Interviewer: The starting design is an antibody Fv against a bacterial PIN domain-containing protein.

Target: MSRYKVLVDSSVWIQYFKKGKLPILDRLIEENLICVNELILTELIPILKKQQHYVAIDSLNSLELIPLKIDWELIREYQFMNLKNGINKVGIPDLMILQQAIEEKMTLYTLDKHFELMNEIYNFELVGKS

Starting design: VH: QVQLVQSGAEVKKPGSSVKVSCKASGGTSDDYDVSWVRQAPGQGLEYLGWIDHYNGETKYNEKFKGRVTITADKSTSTAYMELSSLRSEDTAVYYCAREDFGDDISFSEEEYWGQGTMVTVSS VL: DVVMTQSPLSLPVTLGQPASISCRSSQSLGKSPFKTLVYWFQQRPGQSPRRLIYKVPFRDSGVPDRFSGSGSGTDFTLKISRVEAEDVGVYYCMQSSVDSDTFGQGTKLEIK

Folding the sequences together gives this model.
């Protein structure tokens, strides 16, 4: 049976740590449906450590970690397809997340609007979209 | 440094409404919350509600259901709290408190309080 | 609503001595393993409240390190390692984890 997991990117985590008012994320945490990757941890942990948020760090490190295997040729192809379709200024970290979401068939929870645009041309699921 | 200046003291009759303003000066963040808290004479603090200044989302203490309305005017950096159907037990000092959220990654929070607005409800 | 119960309600302390204030919630506040939405405020005589501790155990900017917050679940504590004259006032805990924010009833700290 395929296990349903939601990849929660840094934009969602940052909003959650700032304001704490994301009921969807609360539910996903309670149901043990979330995962992270090394890119997301690397974006979050240094700032959390500087601010001494050690409980948050420990909790992030306890989440299911999905190994990140980057196909750089595919990353270049995604960016070419993005540019060809008028989707500009997508960063390389977002392309890595895109690759993983597609290949691992994970639903992505993000606040970055680039993923809404890319969802129109690539096959992956977004939290809050059909 | 953000400073919050509230509107002046008010004397109101039962059944009327009061609208207290909270104007910010200084500060550069557009991502902040404003909370409203009151303190009756000789009593503790009581939460009324808040507003997310960026997206306009509000949340109210159910105790005041239907009587409290919190709004914000982005162009003037001013938040408002209106309490309707006033009763004598609404006599209190009303405070605004502002919580600024830092840079996109920062968890450090800056908090500021207004000087308080005395609202007296008497016949 | 969550009830926050403080103890003691009156706290006379000798200058330079430690002080400790307890806050107990009527239900567990640890729903998220990533943060604890409990806060401590100080109100000096005649002044507006000032936040000391946010999202236990973190101190606000400019708050002396003699103040510390701790706790989880239902039991939370504010400690002052050495009380100074400027610490006179009323201290409130607050939770923001469940529904509406609720404050404790306050603890009046006095120098004896």
């Amino acid at each position: 049976m395929s296990r349903y997991k939601v990849l929660v990117d840094s934009s969602v985590w940052i909003q959650y740590f700032k304001k704490g008012k994301l009921p969807i994320l609360d539910r996903l945490i309670e149901e043990n449906l979330i995962c992270v990757n090394e890119l997301i941890l690397t974006e979050l942990i240094p700032i959390l450590k500087k601010q001494q948020h050690y409980v948050a760090i420990d909790s992030l490190n306890s989440l299911e970690l999905i190994p990140l295997k980057i196909d750089w040729e595919l990353i270049r192809e995604y960016q070419f397809m993005n540019l060809k379709n008028g989707i500009n200024k997508v960063g390389i970290p977002d392309l890595m997340i895109l690759q993983q979401a597609i290949e691992e068939k994970m639903t992505l929870y993000t606040l970055d609007k680039h993923f809404e645009l890319m969802n129109e041309i690539y096959n992956f699921e977004l939290v809050g979209k059909s | 440094q953000v400073q919050l200046v509230q509107s002046g003291a008010e004397v109101k009759k039962p059944g009327s409404s009061v609208k207290v303003s909270c104007k910010a000066s200084g500060g550069t963040s557009d991502d902040y919350d404003v909370s409203w808290v009151r303190q009756a004479p000789g009593q503790g603090l009581e939460y009324l509600g808040w507003i997310d200044h960026y997206n306009g989302e509000t949340k109210y203490n159910e105790k005041f259901k239907g009587r409290v309305t919190i709004t914000a005017d982005k162009s003037t950096s001013t938040a408002y709290m209106e309490l309707s159907s006033l009763r004598s037990e609404d006599t209190a000092v009303y405070y605004c408190a502002r919580e600024d959220f830092g840079d996109d990654i920062s968890f450090s929070e800056e908090e500021y309080w207004g000087q308080g607005t005395m609202v007296t409800v008497s016949s | 609503d969550v009830v926050m119960t403080q103890s003691p309600l009156s706290l006379p302390v000798t200058l330079g001595q430690p002080a400790s204030i307890s806050c107990r919630s009527s239900q567990s506040l640890g729903k998220s393993p990533f943060k604890t939405l409990v806060y401590w405020f100080q109100q000096r005589p005649g002044q507006s409240p000032r936040r000391l501790i946010y999202k236990v155990p973190f101190r606000d900017s400019g708050v002396p390190d003699r103040f510390s917050g701790s706790g989880s679940g239902t039991d939370f504590t504010l400690k002052i390692s050495r009380v100074e004259a400027e610490d006179v006032g009323v201290y409130y805990c607050m939770q923001s984890s469940v529904d509406s924010d609720t404050f404790g009833q306050g603890t009046k700290l006095e120098i004896k």

How does it sit?

Designer: VL Phe34 lies against a largely hydrophobic helical surface of the target, VH Phe107 covers a neighbouring patch, and VH Asp31, Asp33 and Asp52 form salt bridges with target Lys19. All structures and binding outcomes here are computed predictions, not measurements. Binder residues are labelled VH or VL, and the others belong to the target. Numbering runs sequentially along each chain. Each variant is compared with the template, the best design so far.

Interviewer: VH Phe107 touches Phe17, Leu48, Gln51 and His53, while VL Pro33 touches Ile29 and Ser59. How do VH Phe107Gln and VL Pro33Leu together affect the bound state?

Designer: It is predicted to be destabilised, and no reliable pose emerges. Lost hydrophobic contact or a looser loop could be responsible, but the mutations cannot be judged separately.

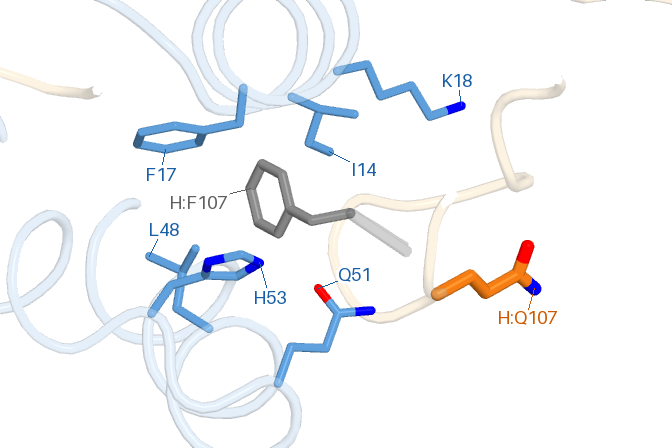
VH Phe107Gln, overlaid on the earlier pose near Phe17, Leu48 and Gln51, with the old side chain gray, the new one orange and target residues blue. The close-ups each come from a single predicted structure, whose polar contacts are dashed; some don't hold up in repeat predictions, and the text doesn't count them.

Interviewer: VL Phe34 nestles among Trp13, Tyr16, Phe17, Ile29, Ser59, Leu60 and Leu63. What would you anticipate from VL Phe34Thr?

Designer: A decline in predicted binding. The binder's placement becomes uncertain; threonine is probably too small and polar to cover that surface.

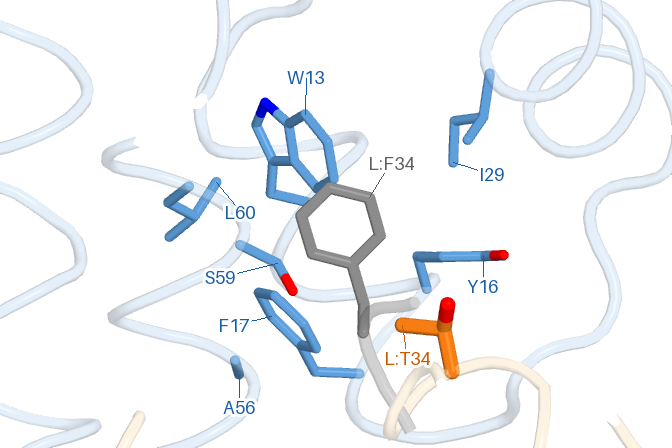
VL Phe34Thr, overlaid on the earlier pose near Trp13, Tyr16, Phe17 and Leu60.

Interviewer: At that same site, how does VL Phe34Tyr rank against the template?

Designer: They look equivalent in the prediction. Tyrosine keeps most of the packing, exchanging Leu63 for Ala56, although backbone hydrogen bonds from VH Asp103 to Lys18 and VL Pro33 to Ser59 disappear. A ring of similar size seems sufficient. The template keeps phenylalanine.

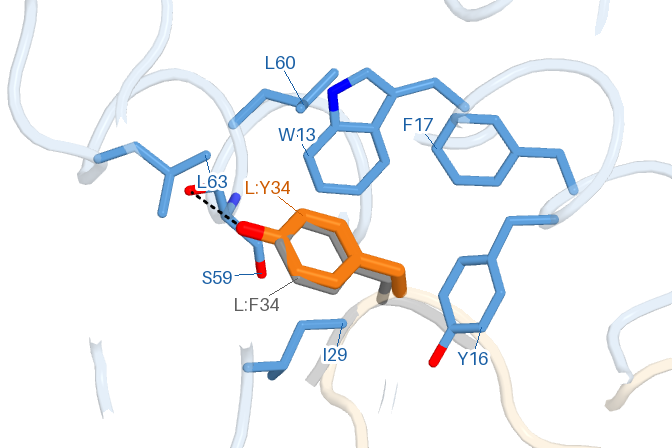
VL Phe34Tyr among Trp13, Tyr16, Phe17 and Ile29.

Interviewer: VH Phe101 rests on Lys18 and Lys19, and VH Gly102 makes a backbone hydrogen bond to Lys18. Characterise VH Phe101Tyr with VH Gly102Pro.

Designer: Modelled binding is impaired, with no dependable pose. Proline restricts the backbone and lacks an amide hydrogen, so it may disrupt the loop, but the tyrosine could also contribute.

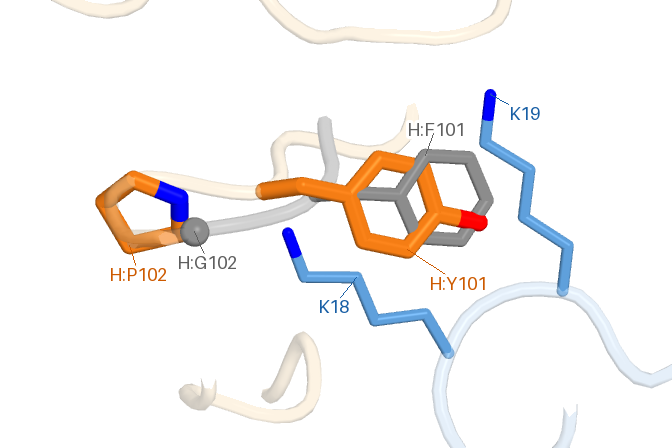
VH Phe101Tyr and VH Gly102Pro beside Lys18 and Lys19.

Interviewer: Does VH Phe101Val alone, replacing the ring on those lysines, make a better binder?

Designer: No, it is predicted to be poorer. Its contacts cannot be assigned with confidence, but valine probably lacks the reach to lie along the lysines' hydrocarbon stems.

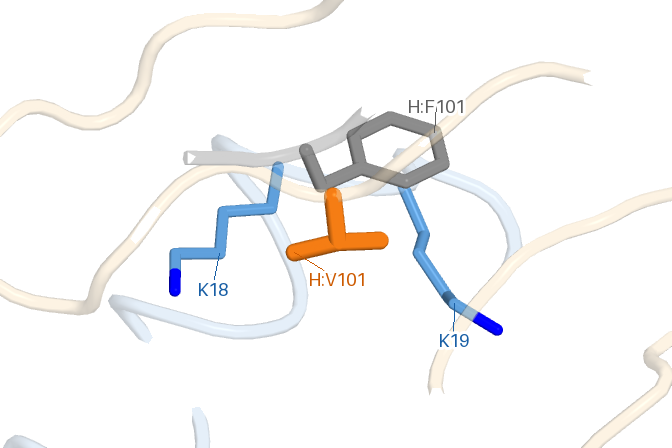
VH Phe101Val beside Lys18 and Lys19.

Interviewer: VL Lys35 lies against Tyr16 and Gly20. What does VL Lys35Ile do to the bound state?

Designer: The modelled bound state is greatly stabilised, and this variant becomes the template. Isoleucine contacts Tyr16 and Phe17. A hydrophobic side chain likely suits those rings better, and it also removes a positive charge near the target's Lys18, Lys19 and Lys21.

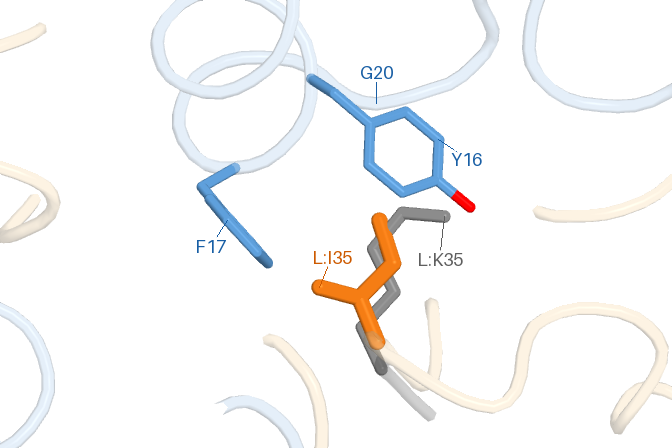
VL Lys35Ile with Tyr16, Phe17 and Gly20.

Interviewer: In this template, VH Asp31 forms salt bridges with Lys18 and Lys19, and VL Phe58 leans on His53. What do you expect from VH Asp31Phe with VL Phe58Thr?

Designer: Weaker binding is expected. VH Phe31 finds no stable partner, while VL Thr58 still touches His53 and hydrogen-bonds to it. Losing the salt bridges is a plausible cost, though losing the VL ring may matter too.

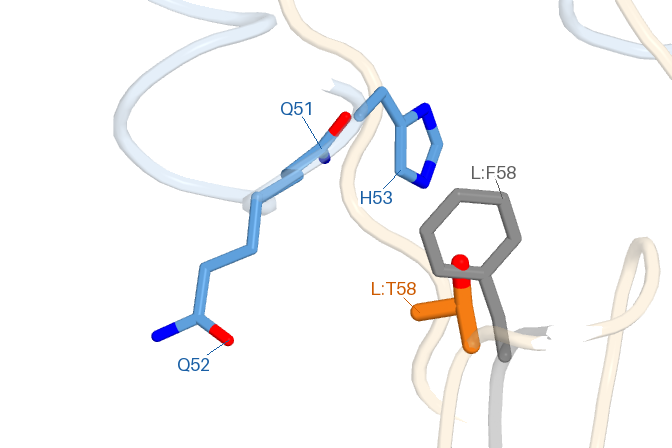
VL Phe58Thr near Gln51, Gln52 and His53.

Interviewer: VH Asp103 now only grazes Lys18. Which binds more strongly, VH Asp103Gln or the template?

Designer: Neither, by prediction, so the template stays. Glutamine grazes Lys18 as well, and VL Phe34 loses contact with Phe17. This VH side chain seems too peripheral for its charge to matter much.

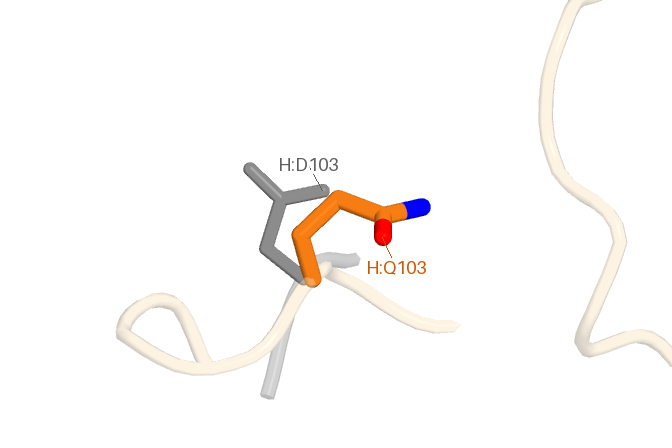
VH Asp103Gln, with no target residue close enough to be drawn.

Interviewer: VH Phe107 currently covers Ile14, Phe17, Ile47, Leu48 and Gln51. How would you describe the outcome of VH Phe107Tyr?

Designer: Computed binding is about unchanged, and phenylalanine stays. Yet tyrosine gives up that packing and merely brushes Gln51. The contacts do not explain why this costs so little.

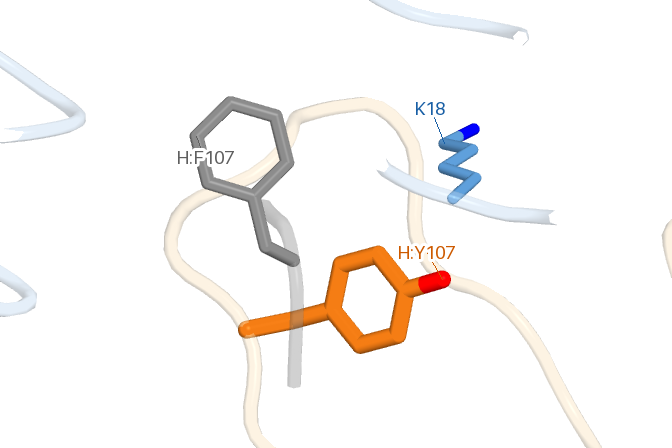
VH Phe107Tyr near Lys18, with the old binder overlaid on the new pose.

Interviewer: VL Ser32 hydrogen-bonds to Tyr16, and VL Ser96 to Lys21. Is the variant with VL Ser32Thr and VL Ser96Trp a better binder?

Designer: No, it is modelled as a poorer one. VL Thr32 rests against Tyr16 and VL Trp96 against Lys19, Gly20 and Lys21, without the serines' hydrogen bonds. VL Asp101 also loses its salt bridge to Lys21. VH Phe107 gains a backbone hydrogen bond to Gln51 and VL Phe58 reaches Gln52, but the polar losses apparently outweigh the gains. Neither mutation can be blamed alone.

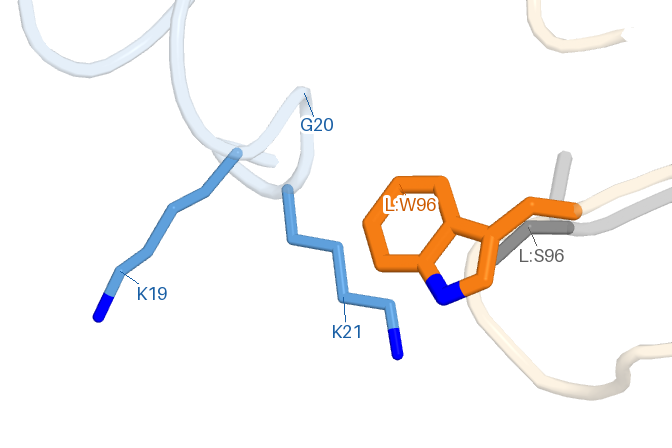
VL Ser96Trp beside Lys19, Gly20 and Lys21.

Interviewer: VH Ile105 sits against Ile14 and Ile47. What is the impact of VH Ile105Asp on the bound state?

Designer: It is predicted to be stabilised, and the mutation joins the template. The aspartate hardly reaches Ile47, but neighbouring VH Asp104 now contacts Ile14 and forms a salt bridge with Lys18. VL Phe34 gains a backbone hydrogen bond to His53, while VL Ser96 loses its backbone bond to Lys21. The benefit is probably indirect, with the loop settling so that its neighbouring acid finds a partner.

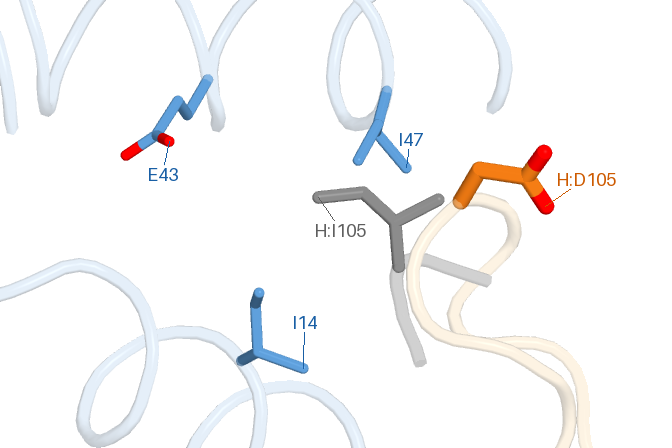
VH Ile105Asp near Ile14, Glu43 and Ile47.

Interviewer: VL Ile35 contacts Tyr16 and Phe17. What would you anticipate for VL Ile35Leu?

Designer: Essentially no change in predicted binding, so isoleucine remains. Leucine meets the same rings, although VL Phe34 loses contact with Tyr16. Hydrophobic character seems to matter more here than the exact branching.

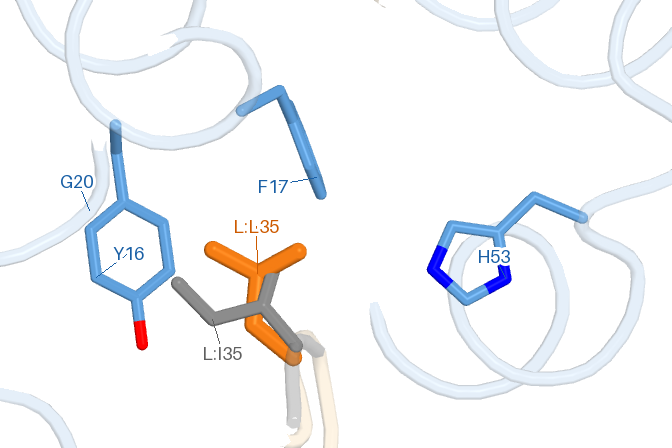
VL Ile35Leu with Tyr16, Phe17, Gly20 and His53.

Interviewer: VH Asp33 forms a salt bridge with Lys19, while VH Glu99 has no lasting target contact. Rank VH Asp33Ile with VH Glu99Arg against the template.

Designer: The variant appears stronger in the prediction, and both mutations carry forward. Neither new residue holds a consistent target contact. VL Phe34 gains Ala56, and VL Lys55 hydrogen-bonds to the Phe17 backbone. Meanwhile VH Phe107 loses Gln51, and VL Pro33 loses Ile29 and its backbone bond to Ser59. These mixed shifts do not explain the gain, and neither mutation can take the credit alone.

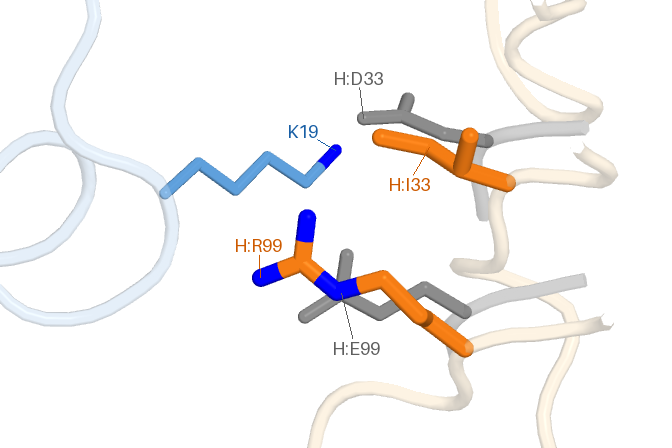
VH Asp33Ile and VH Glu99Arg with Lys19.

Interviewer: That leaves VH Phe107 on Ile14, Phe17, Ile47 and Leu48. Characterise the outcome of VH Phe107Leu.

Designer: Modelled binding is about the same, and the template stands. Leucine keeps those contacts except Ile14 and adds a backbone hydrogen bond to Gln51. VH Ile33 now touches Lys19, and VL Pro33 recovers Ile29 and its bond to Ser59. An aromatic ring appears unnecessary at this VH position.

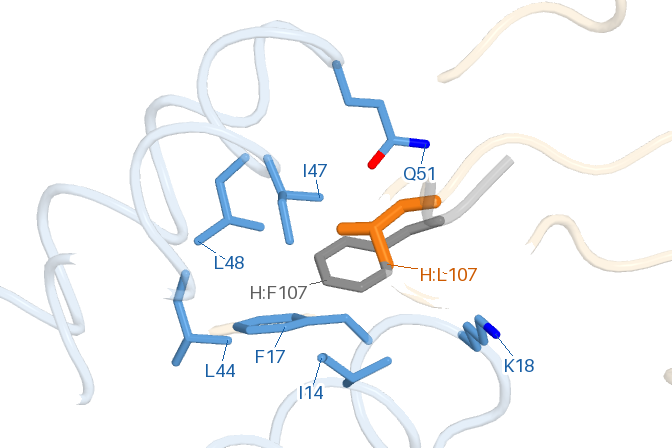
VH Phe107Leu among Ile14, Phe17, Ile47, Leu48 and Gln51.

Interviewer: VL Phe58 lies across Gln51 and His53. Is the VL Phe58His version better than the template?

Designer: No, its predicted binding is weaker. Histidine retains only His53. Elsewhere, VL Pro33 regains Ile29 and its Ser59 bond, and VL Phe34 exchanges Ala56 for Leu63. The smaller, more polar ring probably covers this patch less well.

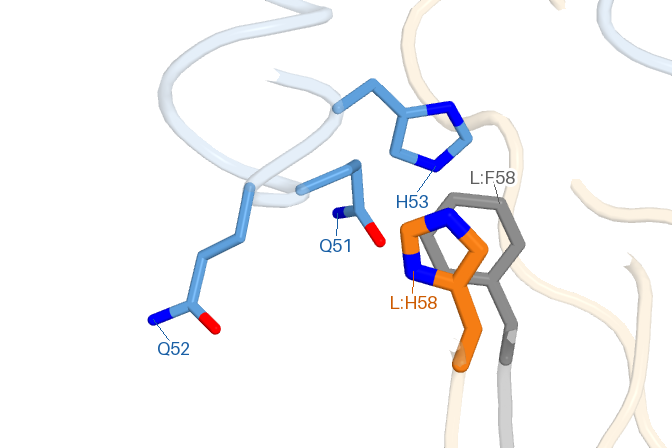
VL Phe58His near Gln51, Gln52 and His53.

Interviewer: VL Phe34 contacts Trp13, Tyr16, Phe17, Ile29, Ala56, Ser59 and Leu60, with a backbone bond to His53. How does VL Phe34Trp affect the bound state?

Designer: The computed bound state is destabilised. Tryptophan keeps the His53 bond and reaches Leu63, but loses Phe17 and Ala56, and VL Ser32 no longer bonds to Tyr16. New contacts appear: VH Phe107 with Gln51, VL Pro33 with Val55, and a salt bridge from VL Lys31 to target Asp26. Even so, the larger ring seems to disturb the fit.

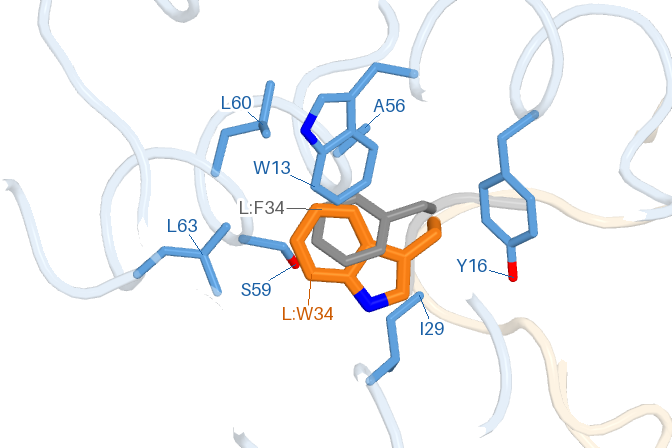
VL Phe34Trp among Trp13, Tyr16, Ile29, Leu60 and Leu63.

Interviewer: VL Ser96 still hydrogen-bonds to Lys21. What would you expect from VL Ser96Asp?

Designer: Essentially no change in modelled binding, so serine stays. Aspartate forms a salt bridge with Lys21, but that lysine already pairs with VL Asp101, so another acid may add little.

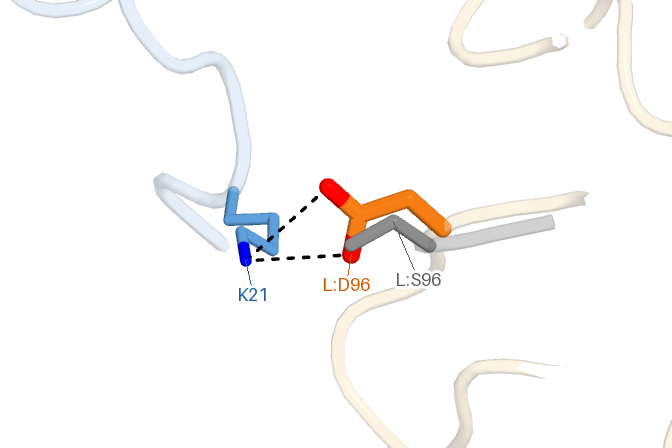
VL Ser96Asp beside Lys21.

Interviewer: Which design comes out best overall?

Designer: The one carrying VL Lys35Ile and VH Asp33Ile, Glu99Arg and Ile105Asp. It is predicted to bind far better than the start, with a confidently modelled interface.

Its sequence: VH: QVQLVQSGAEVKKPGSSVKVSCKASGGTSDDYIVSWVRQAPGQGLEYLGWIDHYNGETKYNEKFKGRVTITADKSTSTAYMELSSLRSEDTAVYYCARRDFGDDDSFSEEEYWGQGTMVTVSS VL: DVVMTQSPLSLPVTLGQPASISCRSSQSLGKSPFITLVYWFQQRPGQSPRRLIYKVPFRDSGVPDRFSGSGSGTDFTLKISRVEAEDVGVYYCMQSSVDSDTFGQGTKLEIK

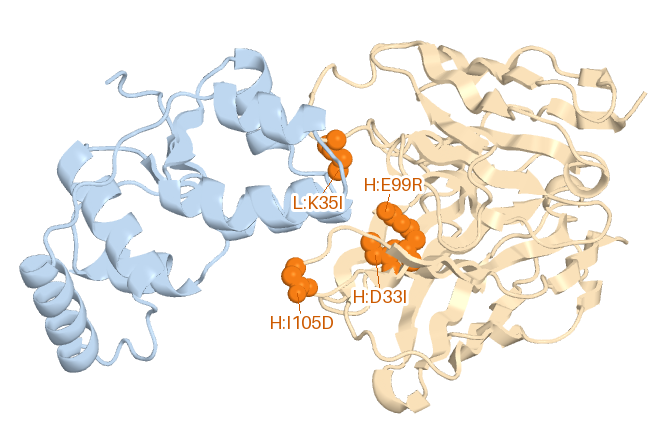
The whole final complex, with the target pale blue, the binder pale orange and side chains that differ from the start as orange spheres.

Interviewer: What does this target want from a binder?

Designer: The predictions favour well-fitted hydrophobic cover around Trp13, Tyr16 and Phe17. That means phenylalanine or tyrosine at VL 34, and isoleucine or leucine in place of lysine at VL 35. They favour phenylalanine at VH 101, against Lys19, and at VL 58, against Gln51 and His53. VH 107 is more forgiving, accepting phenylalanine, leucine or tyrosine.

In the best design, the target's lysines have polar partners: VH Asp104 for Lys18, VH Asp31 and Asp52 for Lys19, and VL Ser96 and Asp101 for Lys21. Aspartate is favoured over isoleucine at VH 105, apparently through its effect on the loop. More salt bridges are not automatically better, since VL Asp96 adds no clear benefit and VH Asp33Ile is favoured when paired with VH Glu99Arg.

The predictions argue against threonine or tryptophan at VL 34, valine at VH 101 and histidine at VL 58. Paired mutations also suggest caution, less conclusively, about replacing VH Asp31 or VL Pro33, putting proline at VH 102, or adding bulk at VL 96.